The target is a VOC domain-containing protein, a member of the vicinal oxygen chelate family. Its site comprises two helical stretches and the neighbouring strands and loops, and the binder is an antibody Fv.

Target sequence: MSPVYTYDHIHLRTKHPQAMIEYFQKMFDATPVSFVQSDGKPRVDLDLNGLTIFVAEVPSDAPLSTAPPEPYIGLDHLGLRVDDVDAATAELKRRGAHVVVEPKTIRPGVRIAFIQGPDNVRIELLERSVIEVSEEAGR

Starting design: VH: EVKLEESGGGLVQPGGSMKLSCVASGFDVKNSFVNWVRQSPEKGLDWVAEIFYLVDKDVTHYAESVKGRFTISRDDSKNSVYLQMNNLRPEDTGIYYCTPGPFYFKYWGQGTLVTVSA VL: DVVMTQTPLSLPVSLGDQASISCRSSQSLVSSNGNKRLHWFLQKPGQSPKLLIYKASNRASGVPERFSGSGSGTDFTLKISRVEAEDLGVYFCSQSSPVSVTFGGGTKLEIK

Structure prediction before any mutation:
Amino acid sequence: MSPVYTYDHIHLRTKHPQAMIEYFQKMFDATPVSFVQSDGKPRVDLDLNGLTIFVAEVPSDAPLSTAPPEPYIGLDHLGLRVDDVDAATAELKRRGAHVVVEPKTIRPGVRIAFIQGPDNVRIELLERSVIEVSEEAGR
Amino acid sequence: EVKLEESGGGLVQPGGSMKLSCVASGFDVKNSFVNWVRQSPEKGLDWVAEIFYLVDKDVTHYAESVKGRFTISRDDSKNSVYLQMNNLRPEDTGIYYCTPGPFYFKYWGQGTLVTVSA
Amino acid sequence: DVVMTQTPLSLPVSLGDQASISCRSSQSLVSSNGNKRLHWFLQKPGQSPKLLIYKASNRASGVPERFSGSGSGTDFTLKISRVEAEDLGVYFCSQSSPVSVTFGGGTKLEIK
Repeated sequence: MSPVYTYDHIHLRTKHPQAMIEYFQKMFDATPVSFVQSDGKPRVDLDLNGLTIFVAEVPSDAPLSTAPPEPYIGLDHLGLRVDDVDAATAELKRRGAHVVVEPKTIRPGVRIAFIQGPDNVRIELLERSVIEVSEEAGR
Repeated sequence: EVKLEESGGGLVQPGGSMKLSCVASGFDVKNSFVNWVRQSPEKGLDWVAEIFYLVDKDVTHYAESVKGRFTISRDDSKNSVYLQMNNLRPEDTGIYYCTPGPFYFKYWGQGTLVTVSA
Repeated sequence: DVVMTQTPLSLPVSLGDQASISCRSSQSLVSSNGNKRLHWFLQKPGQSPKLLIYKASNRASGVPERFSGSGSGTDFTLKISRVEAEDLGVYFCSQSSPVSVTFGGGTKLEIK
């Protein structure tokens, strides 16, 4: 019997979990989810309309690699679907978000923008729309 | 334990200037939203400003009644937040509190009294 | 700006009574993700404000079970099931948008 895989979560590591949680609450209206881990420590993760984001604290004195400068090989960004990228980007700017790629069409029916989050977390906003294909008579 | 200690209030004439300080402990101001909220008998509680550090700059928001006159700022080395108040008016009179967090202010200091009177 | 209206302005009670305080906003406080951006504070005489309820219905740490919050949209309520002397003071609601905060005018809970 072949296994079935479904999406479960994305895992962020940060020295500042409270700041990361508050960022997603402020910018994207994410819902914090509190629970107690198996070792008895409290934890707060995020729910963004079914997207689970784990926010794991790393010790401030841990030897850590900095996030590589873009572009890099591996996971590059978190993609968020939105109905209207232009309106969403304007609202994020009003909230104080750092927009690094302004809204643009990358192909018919697909518009994107990029937001720089804390700890070099890269966030893509993506709008997908239906493109009606026109047919000329007699073709 | 989260604590906030406001200072710098006092008596000032209309049109004058004053700088308030808030020293935080139990959290780093660099990693938090920090707010000024004021209280007067006439207007009750009145949010003034917020500051949050994001990536490479401070993000600030101000109540409409103070825009252009007040400036919120941060000094991470002293774990402190400041409120520079210029062109003060009698309606700016009140107790000024510093409080962390977005949205629902869980921790409050004792406040510092600002009196704007001729 | 969002206008917050609290009623009543003064609420005289006897100890042990139930108390109910209303907060109404000029626009919905429910975000597209269902988060309710309405919070309640108590200020006892001579003290700084203290958070009681956040996100309409969540009690802050150390807040007794006799306090409960409810509501959605533009209408919200704080209830105290049995008022105790330590509950006396001024209650404020607040709304929190991503870029501003607005408080209600307050409700003074006092002994008859």

Numbering is sequential along each chain, and binder residues are marked VH or VL. On the target, Glu22, Tyr23, Gln25, Lys26 and Arg95 lie in helices, Thr31 and Asp47 in strands, and His16, Asp29, Asn49 and His98 in loops. All structures and binding outcomes here are computed, and none has been measured.

The first mutant changes VH Tyr104 to Phe in CDR-H3 and VL Asn35 to Phe in CDR-L1. The tyrosine only grazes target Gln25, while the asparagine hydrogen-bonds to target Thr31 and the Asp29 backbone. In silico, affinity declines sharply relative to the starting design, which remains the running best. No reliable complex emerges, so neither mutation can be singled out.

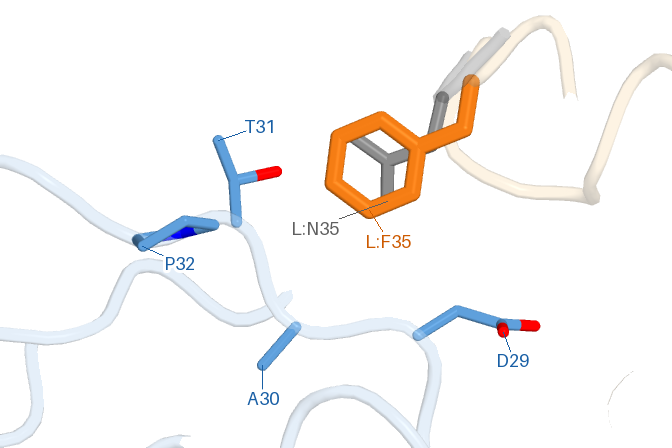
VL Asn35 to Phe near target Asp29 and Thr31, with the old side chain gray, the new one orange and target residues blue. Dashes in these pictures mark polar contacts in a single prediction; a bond that most other predictions lack is treated as absent in the text.

VL Arg37 to Thr in CDR-L1 is paired with VL Pro98 to Asn in CDR-L3. The arginine forms a salt bridge with target Asp29 but lies near the like-charged Arg95; the proline rests on target Arg95 and hydrogen-bonds through its backbone to Lys26. With these mutations, affinity will probably decrease greatly. The binding mode is uncertain, but losing the salt bridge or proline's rigidity could be responsible.

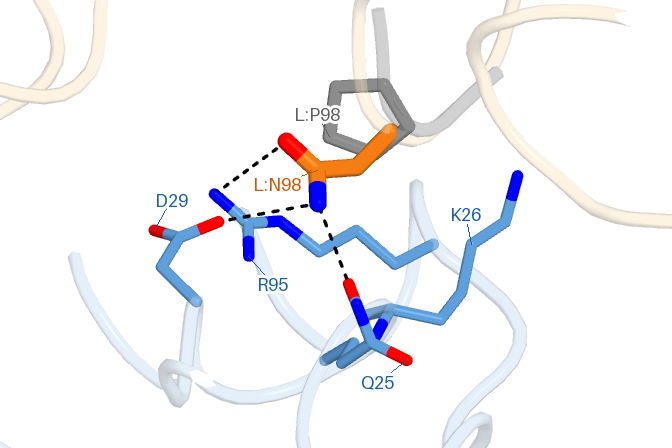
VL Pro98 to Asn near target Lys26 and Arg95.

VH Leu54 to Val shortens a CDR-H2 side chain that contacts target Tyr23, Ala97 and Pro118. In this mutant, predicted recognition of the target improves over the running best, and the mutation is carried forward. Valine keeps only the Tyr23 contact, while neighbouring VH Val55 gains one with target His98. The smaller, branched side chain may let the loop settle more comfortably.

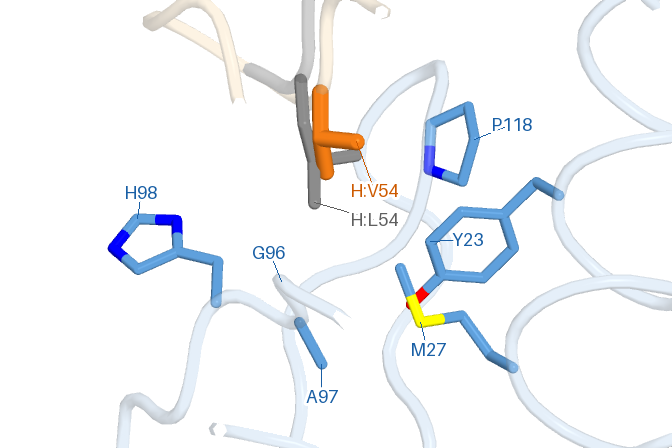
VH Leu54 to Val near target Tyr23, Ala97, His98 and Pro118.

The next mutant combines VH Pro102 to Leu in CDR-H3 with VL Asn35 to Ser. The proline lies against target Glu22, and the asparagine bonds to target Asp29 and Thr31. Checked in silico, the pair looks like an upgrade, and both mutations are kept. Leucine reaches target Lys26 as well as Glu22, plausibly covering their aliphatic stems. Serine makes no lasting contact, but CDR-L1 rearranges its bonds: VL Ser32 gains target Asp29, and VL Asn33 trades target Phe28 and Asn49 for Ala30 and Thr31. VH Phe103 loses touch with target Lys26. Either mutation could account for the gain.

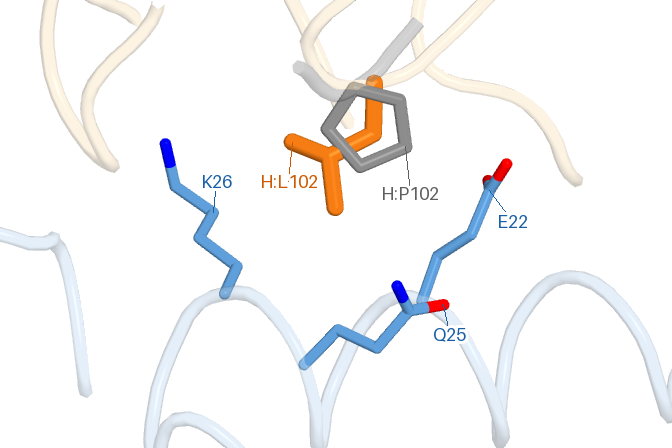
VH Pro102 to Leu near target Glu22, Gln25 and Lys26.

VH Phe103 to Tyr in CDR-H3 comes with VL Pro98 to Phe. The original phenylalanine touches target Gln25, and the proline meets target Lys26 and Arg95. The net prediction is much poorer binding, and the pair is dropped. Without a dependable pose, crowding by the added hydroxyl or the ring replacing proline remains conjecture.

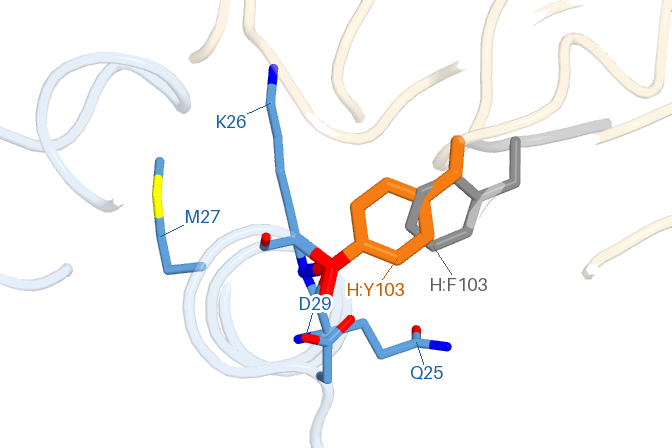
VH Phe103 to Tyr near target Gln25 and Lys26.

VH Phe52 to Tyr in CDR-H2 accompanies VL Ser32 to Asp in CDR-L1. The phenylalanine sits against target Tyr23, and the serine hydrogen-bonds to target Asp29. Computed affinity falls far below that of the running best. The Fv cannot be placed with confidence. Swapping a hydrogen-bond donor for a carboxylate could repel target Asp29, although the tyrosine may also contribute.

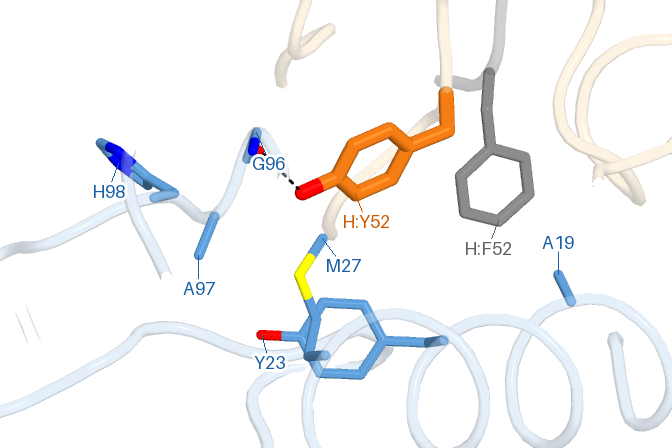
VH Phe52 to Tyr near target Tyr23 and Gly96.

Another mutant changes VH Asn31 to Tyr in CDR-H1 and VL Ser31 to Asp in CDR-L1. The asparagine touches and hydrogen-bonds to target His16, whereas the serine has no stable partner. With this pair, affinity is expected to increase, and both mutations join the running best. Tyrosine lies against His16 without the hydrogen bond, and aspartate contacts target Asp29 despite their like charges. VH Leu102 now reaches target Gln25, VL Ser32 adds a backbone bond to target Asp29, and VL Asn33 exchanges the backbone of target Ala30 for that of Asp47. Aromatic packing or a better-seated CDR-L1 may outweigh the repulsion.

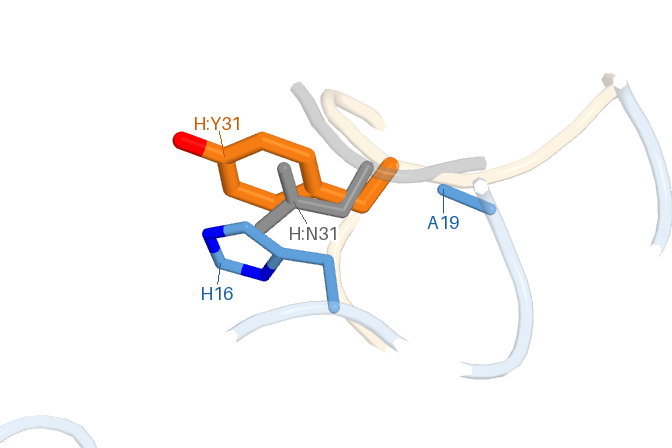
VH Asn31 to Tyr near target His16 and Ala19.

VH Tyr31 to Ser and VH Val54 to Pro replace the residues touching target His16 and Tyr23, respectively. Modelled recognition is far poorer than in the running best. No trustworthy pose is found; serine may be too small to cover His16, and proline may distort CDR-H2.

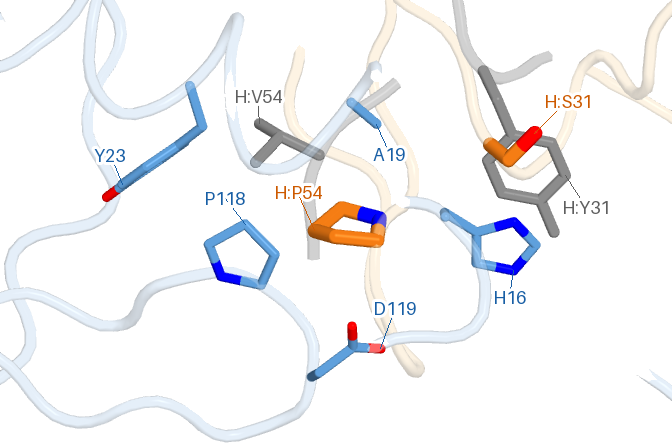
VH Tyr31 to Ser and VH Val54 to Pro near target His16 and Tyr23.

VH Lys57 to Arg alters a CDR-H2 residue with no persistent target contact. Evaluated in silico, the mutation looks neutral and is not kept. Arginine touches and hydrogen-bonds to target His98, but this brings no evident benefit, perhaps because immobilizing a flexible side chain has its own cost.

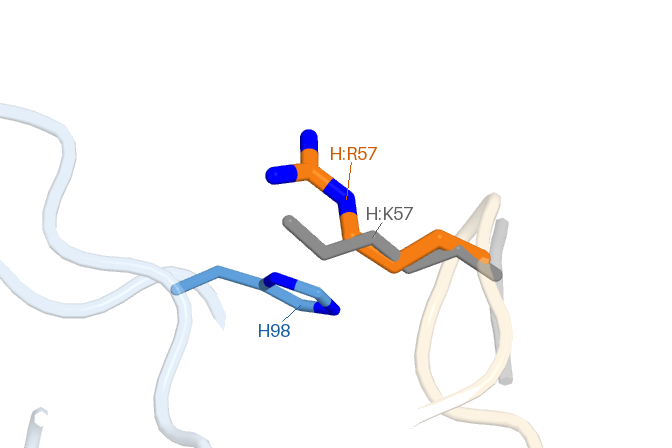
VH Lys57 to Arg near target His98.

VH Glu50 to Lys in CDR-H2 is combined with VL Asn33 to Trp. The glutamate forms a salt bridge with target Lys26. The asparagine by now hydrogen-bonds to target Thr31 and the backbones of Asp29, Asp47 and Asn49, and also touches Leu48. The overall prediction is much weaker binding. No convincing complex forms, plausibly because lysine faces another positive charge and tryptophan cannot reproduce the polar network.

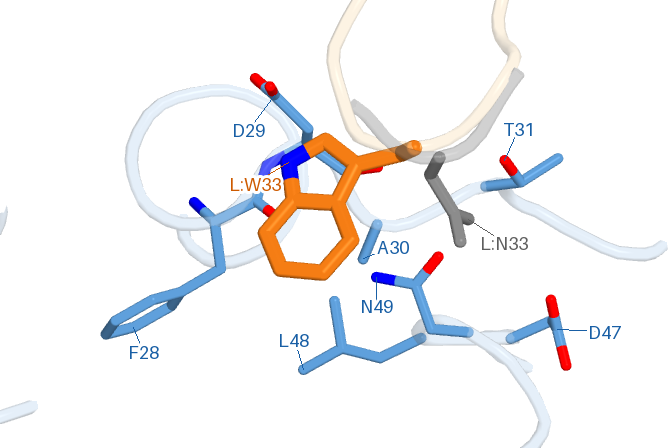
VL Asn33 to Trp, laid onto the earlier design's pose, near target Asp29, Thr31, Asp47 and Asn49.

VH Leu102 to Ile and VL Asn33 to Leu change the residue spanning target Glu22, Gln25 and Lys26 and the centre of that polar network. In silico, affinity drops steeply relative to the running best. Isoleucine keeps the same partners, whereas the new leucine merely leans on target Asp29. VL Asp31 and VL Ser32 loosen their hold on Asp29, and framework residue VH His61 loses its bond to target Lys26. The lost hydrogen bonds probably outweigh new packing of VH Phe33 against target Tyr23 and VH Phe52 against target Gly96.

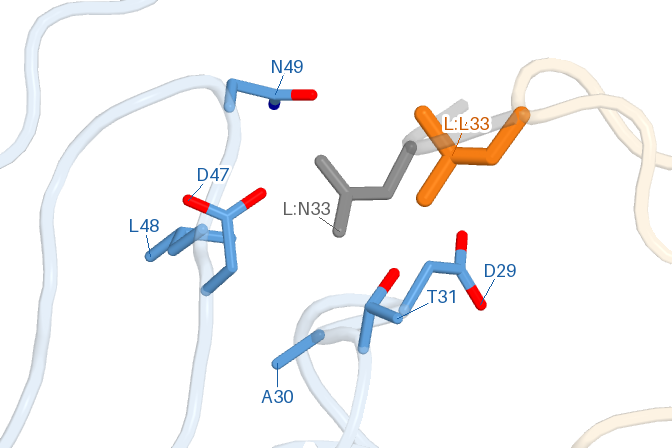
VL Asn33 to Leu near target Asp29, Thr31, Asp47 and Asn49.

VH Lys30 to Gly removes a CDR-H1 side chain that has no regular partner on the target. With this mutation, affinity will probably stay put, and the running best stands. Glycine makes no stable contact either, which suggests that the position contributes little.

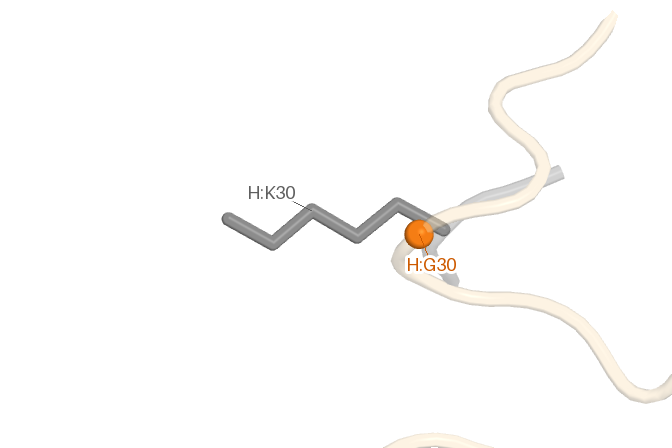
VH Lys30 to Gly, with no target residue close enough to be drawn.

VH Lys30 to Gly and VH Lys57 to Arg are then made together, replacing lysines that do not steadily engage the target. Predicted recognition is about equal to that of the running best, and neither is adopted. Arginine again touches target His98, here without a hydrogen bond, and glycine remains unengaged.

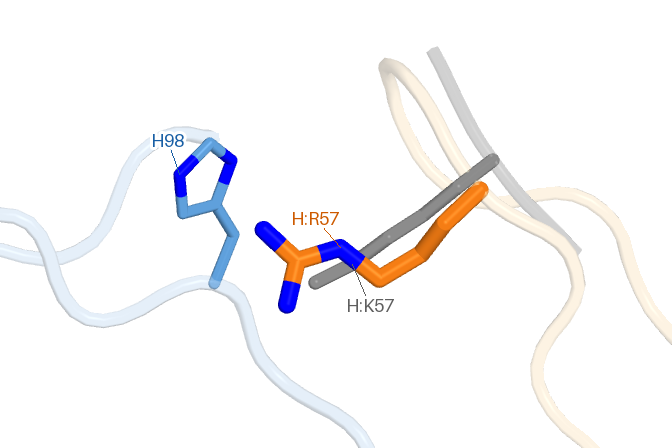
VH Lys57 to Arg beside target His98.

VL Ser32 to His and VL Asn33 to Leu replace adjacent residues that both hydrogen-bond to target Asp29, the asparagine also bridging to Thr31, Asp47 and Asn49. Checked computationally, the pair looks like a major downgrade. Histidine touches Asp29 without bonding, leucine only brushes the surface, and VL Asp31 loses its contact. Simple packing apparently cannot replace this loop's hydrogen bonds.

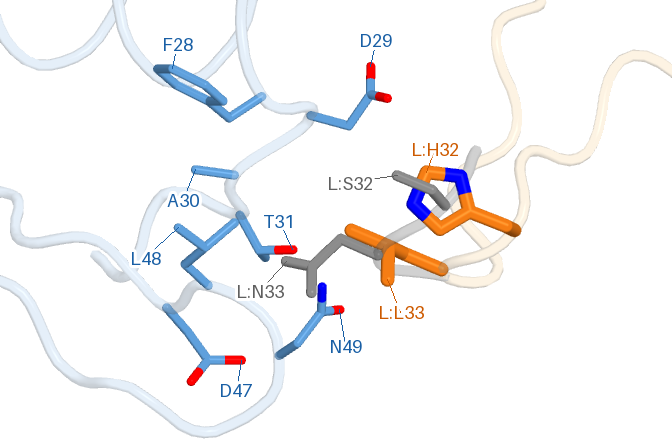
VL Ser32 to His and VL Asn33 to Leu near target Asp29, Thr31 and Asn49.

VL Asn33 to Ile and VL Pro98 to Gln alter both the network around target Asp29 and the contact with target Lys26 and Arg95. The computed result is far poorer binding. No pose is credible enough to show why, though isoleucine's side chain cannot hydrogen-bond and glutamine lacks proline's constraint.

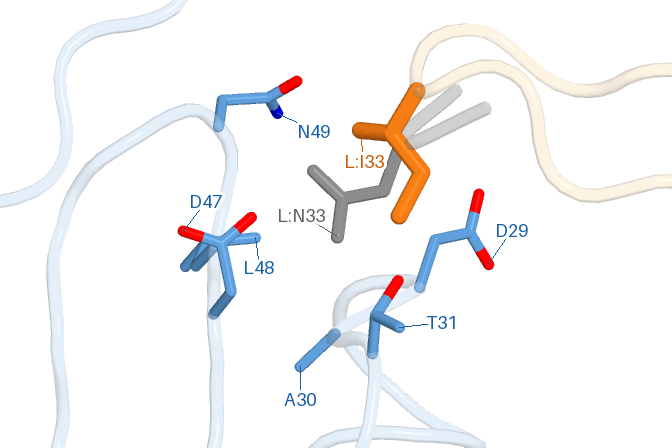
VL Asn33 to Ile, laid onto the earlier design's pose, near target Asp29, Thr31 and Asn49.

VL Asn33 to Asp turns the amide bonded to target Thr31 and the nearby backbone into a similarly sized carboxylate. In silico, affinity declines greatly relative to the running best. Aspartate retains only the Thr31 bond. VL Asp31 and VL Ser32 lose contacts with target Asp29, and VH His61 loses its bond to target Lys26. This single mutation suggests that shape is insufficient: asparagine can donate hydrogen bonds to backbone carbonyls, whereas aspartate cannot and brings negative charge near target Asp29 and Asp47.

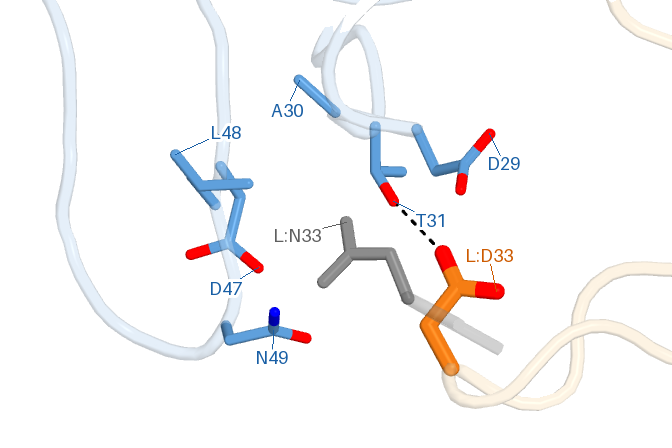
VL Asn33 to Asp near target Asp29, Thr31, Asp47 and Asn49.

The best design overall carries VH Asn31 to Tyr, VH Leu54 to Val, VH Pro102 to Leu, VL Ser31 to Asp and VL Asn35 to Ser. Its interface is confidently modelled, and it is predicted to bind far better than the starting design.

Final design: VH: EVKLEESGGGLVQPGGSMKLSCVASGFDVKYSFVNWVRQSPEKGLDWVAEIFYVVDKDVTHYAESVKGRFTISRDDSKNSVYLQMNNLRPEDTGIYYCTPGLFYFKYWGQGTLVTVSA VL: DVVMTQTPLSLPVSLGDQASISCRSSQSLVDSNGSKRLHWFLQKPGQSPKLLIYKASNRASGVPERFSGSGSGTDFTLKISRVEAEDLGVYFCSQSSPVSVTFGGGTKLEIK

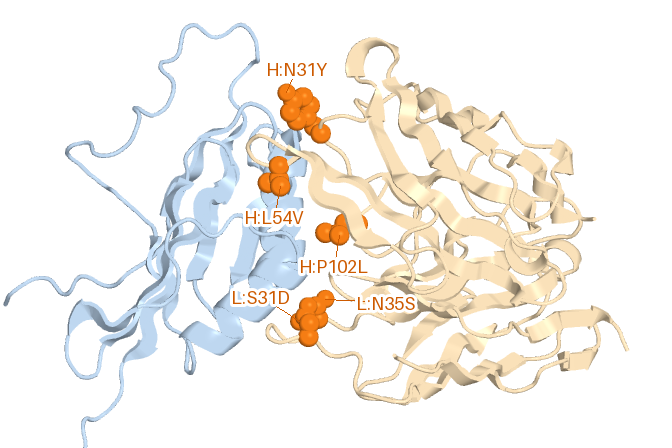
The final complex, with the target pale blue, the binder pale orange and side chains that differ from the start as orange spheres.

For this target, the predictions favor small, neutral hydrogen-bond donors facing the surface around Asp29, above all VL Asn33, supported by VL Ser32. They favor keeping the salt bridges from VL Arg37 to target Asp29 and from VH Glu50 to target Lys26. Packing comes from an aromatic VH Tyr31 on target His16, a compact VH Val54 on target Tyr23, and an aliphatic VH Leu102 across target Glu22, Gln25 and Lys26, while VL Pro98, VL Val99 and VH His61 cover target Arg95. The mutations tried at VH positions 30 and 57 make little difference. The predictions disfavor acidic, hydrophobic or bulky replacements for VL Asn33. Less certainly, because the evidence comes from paired mutations, they also disfavor replacing VL Ser32 or VL Pro98, reversing the charge of VH Glu50, and placing proline at VH position 54.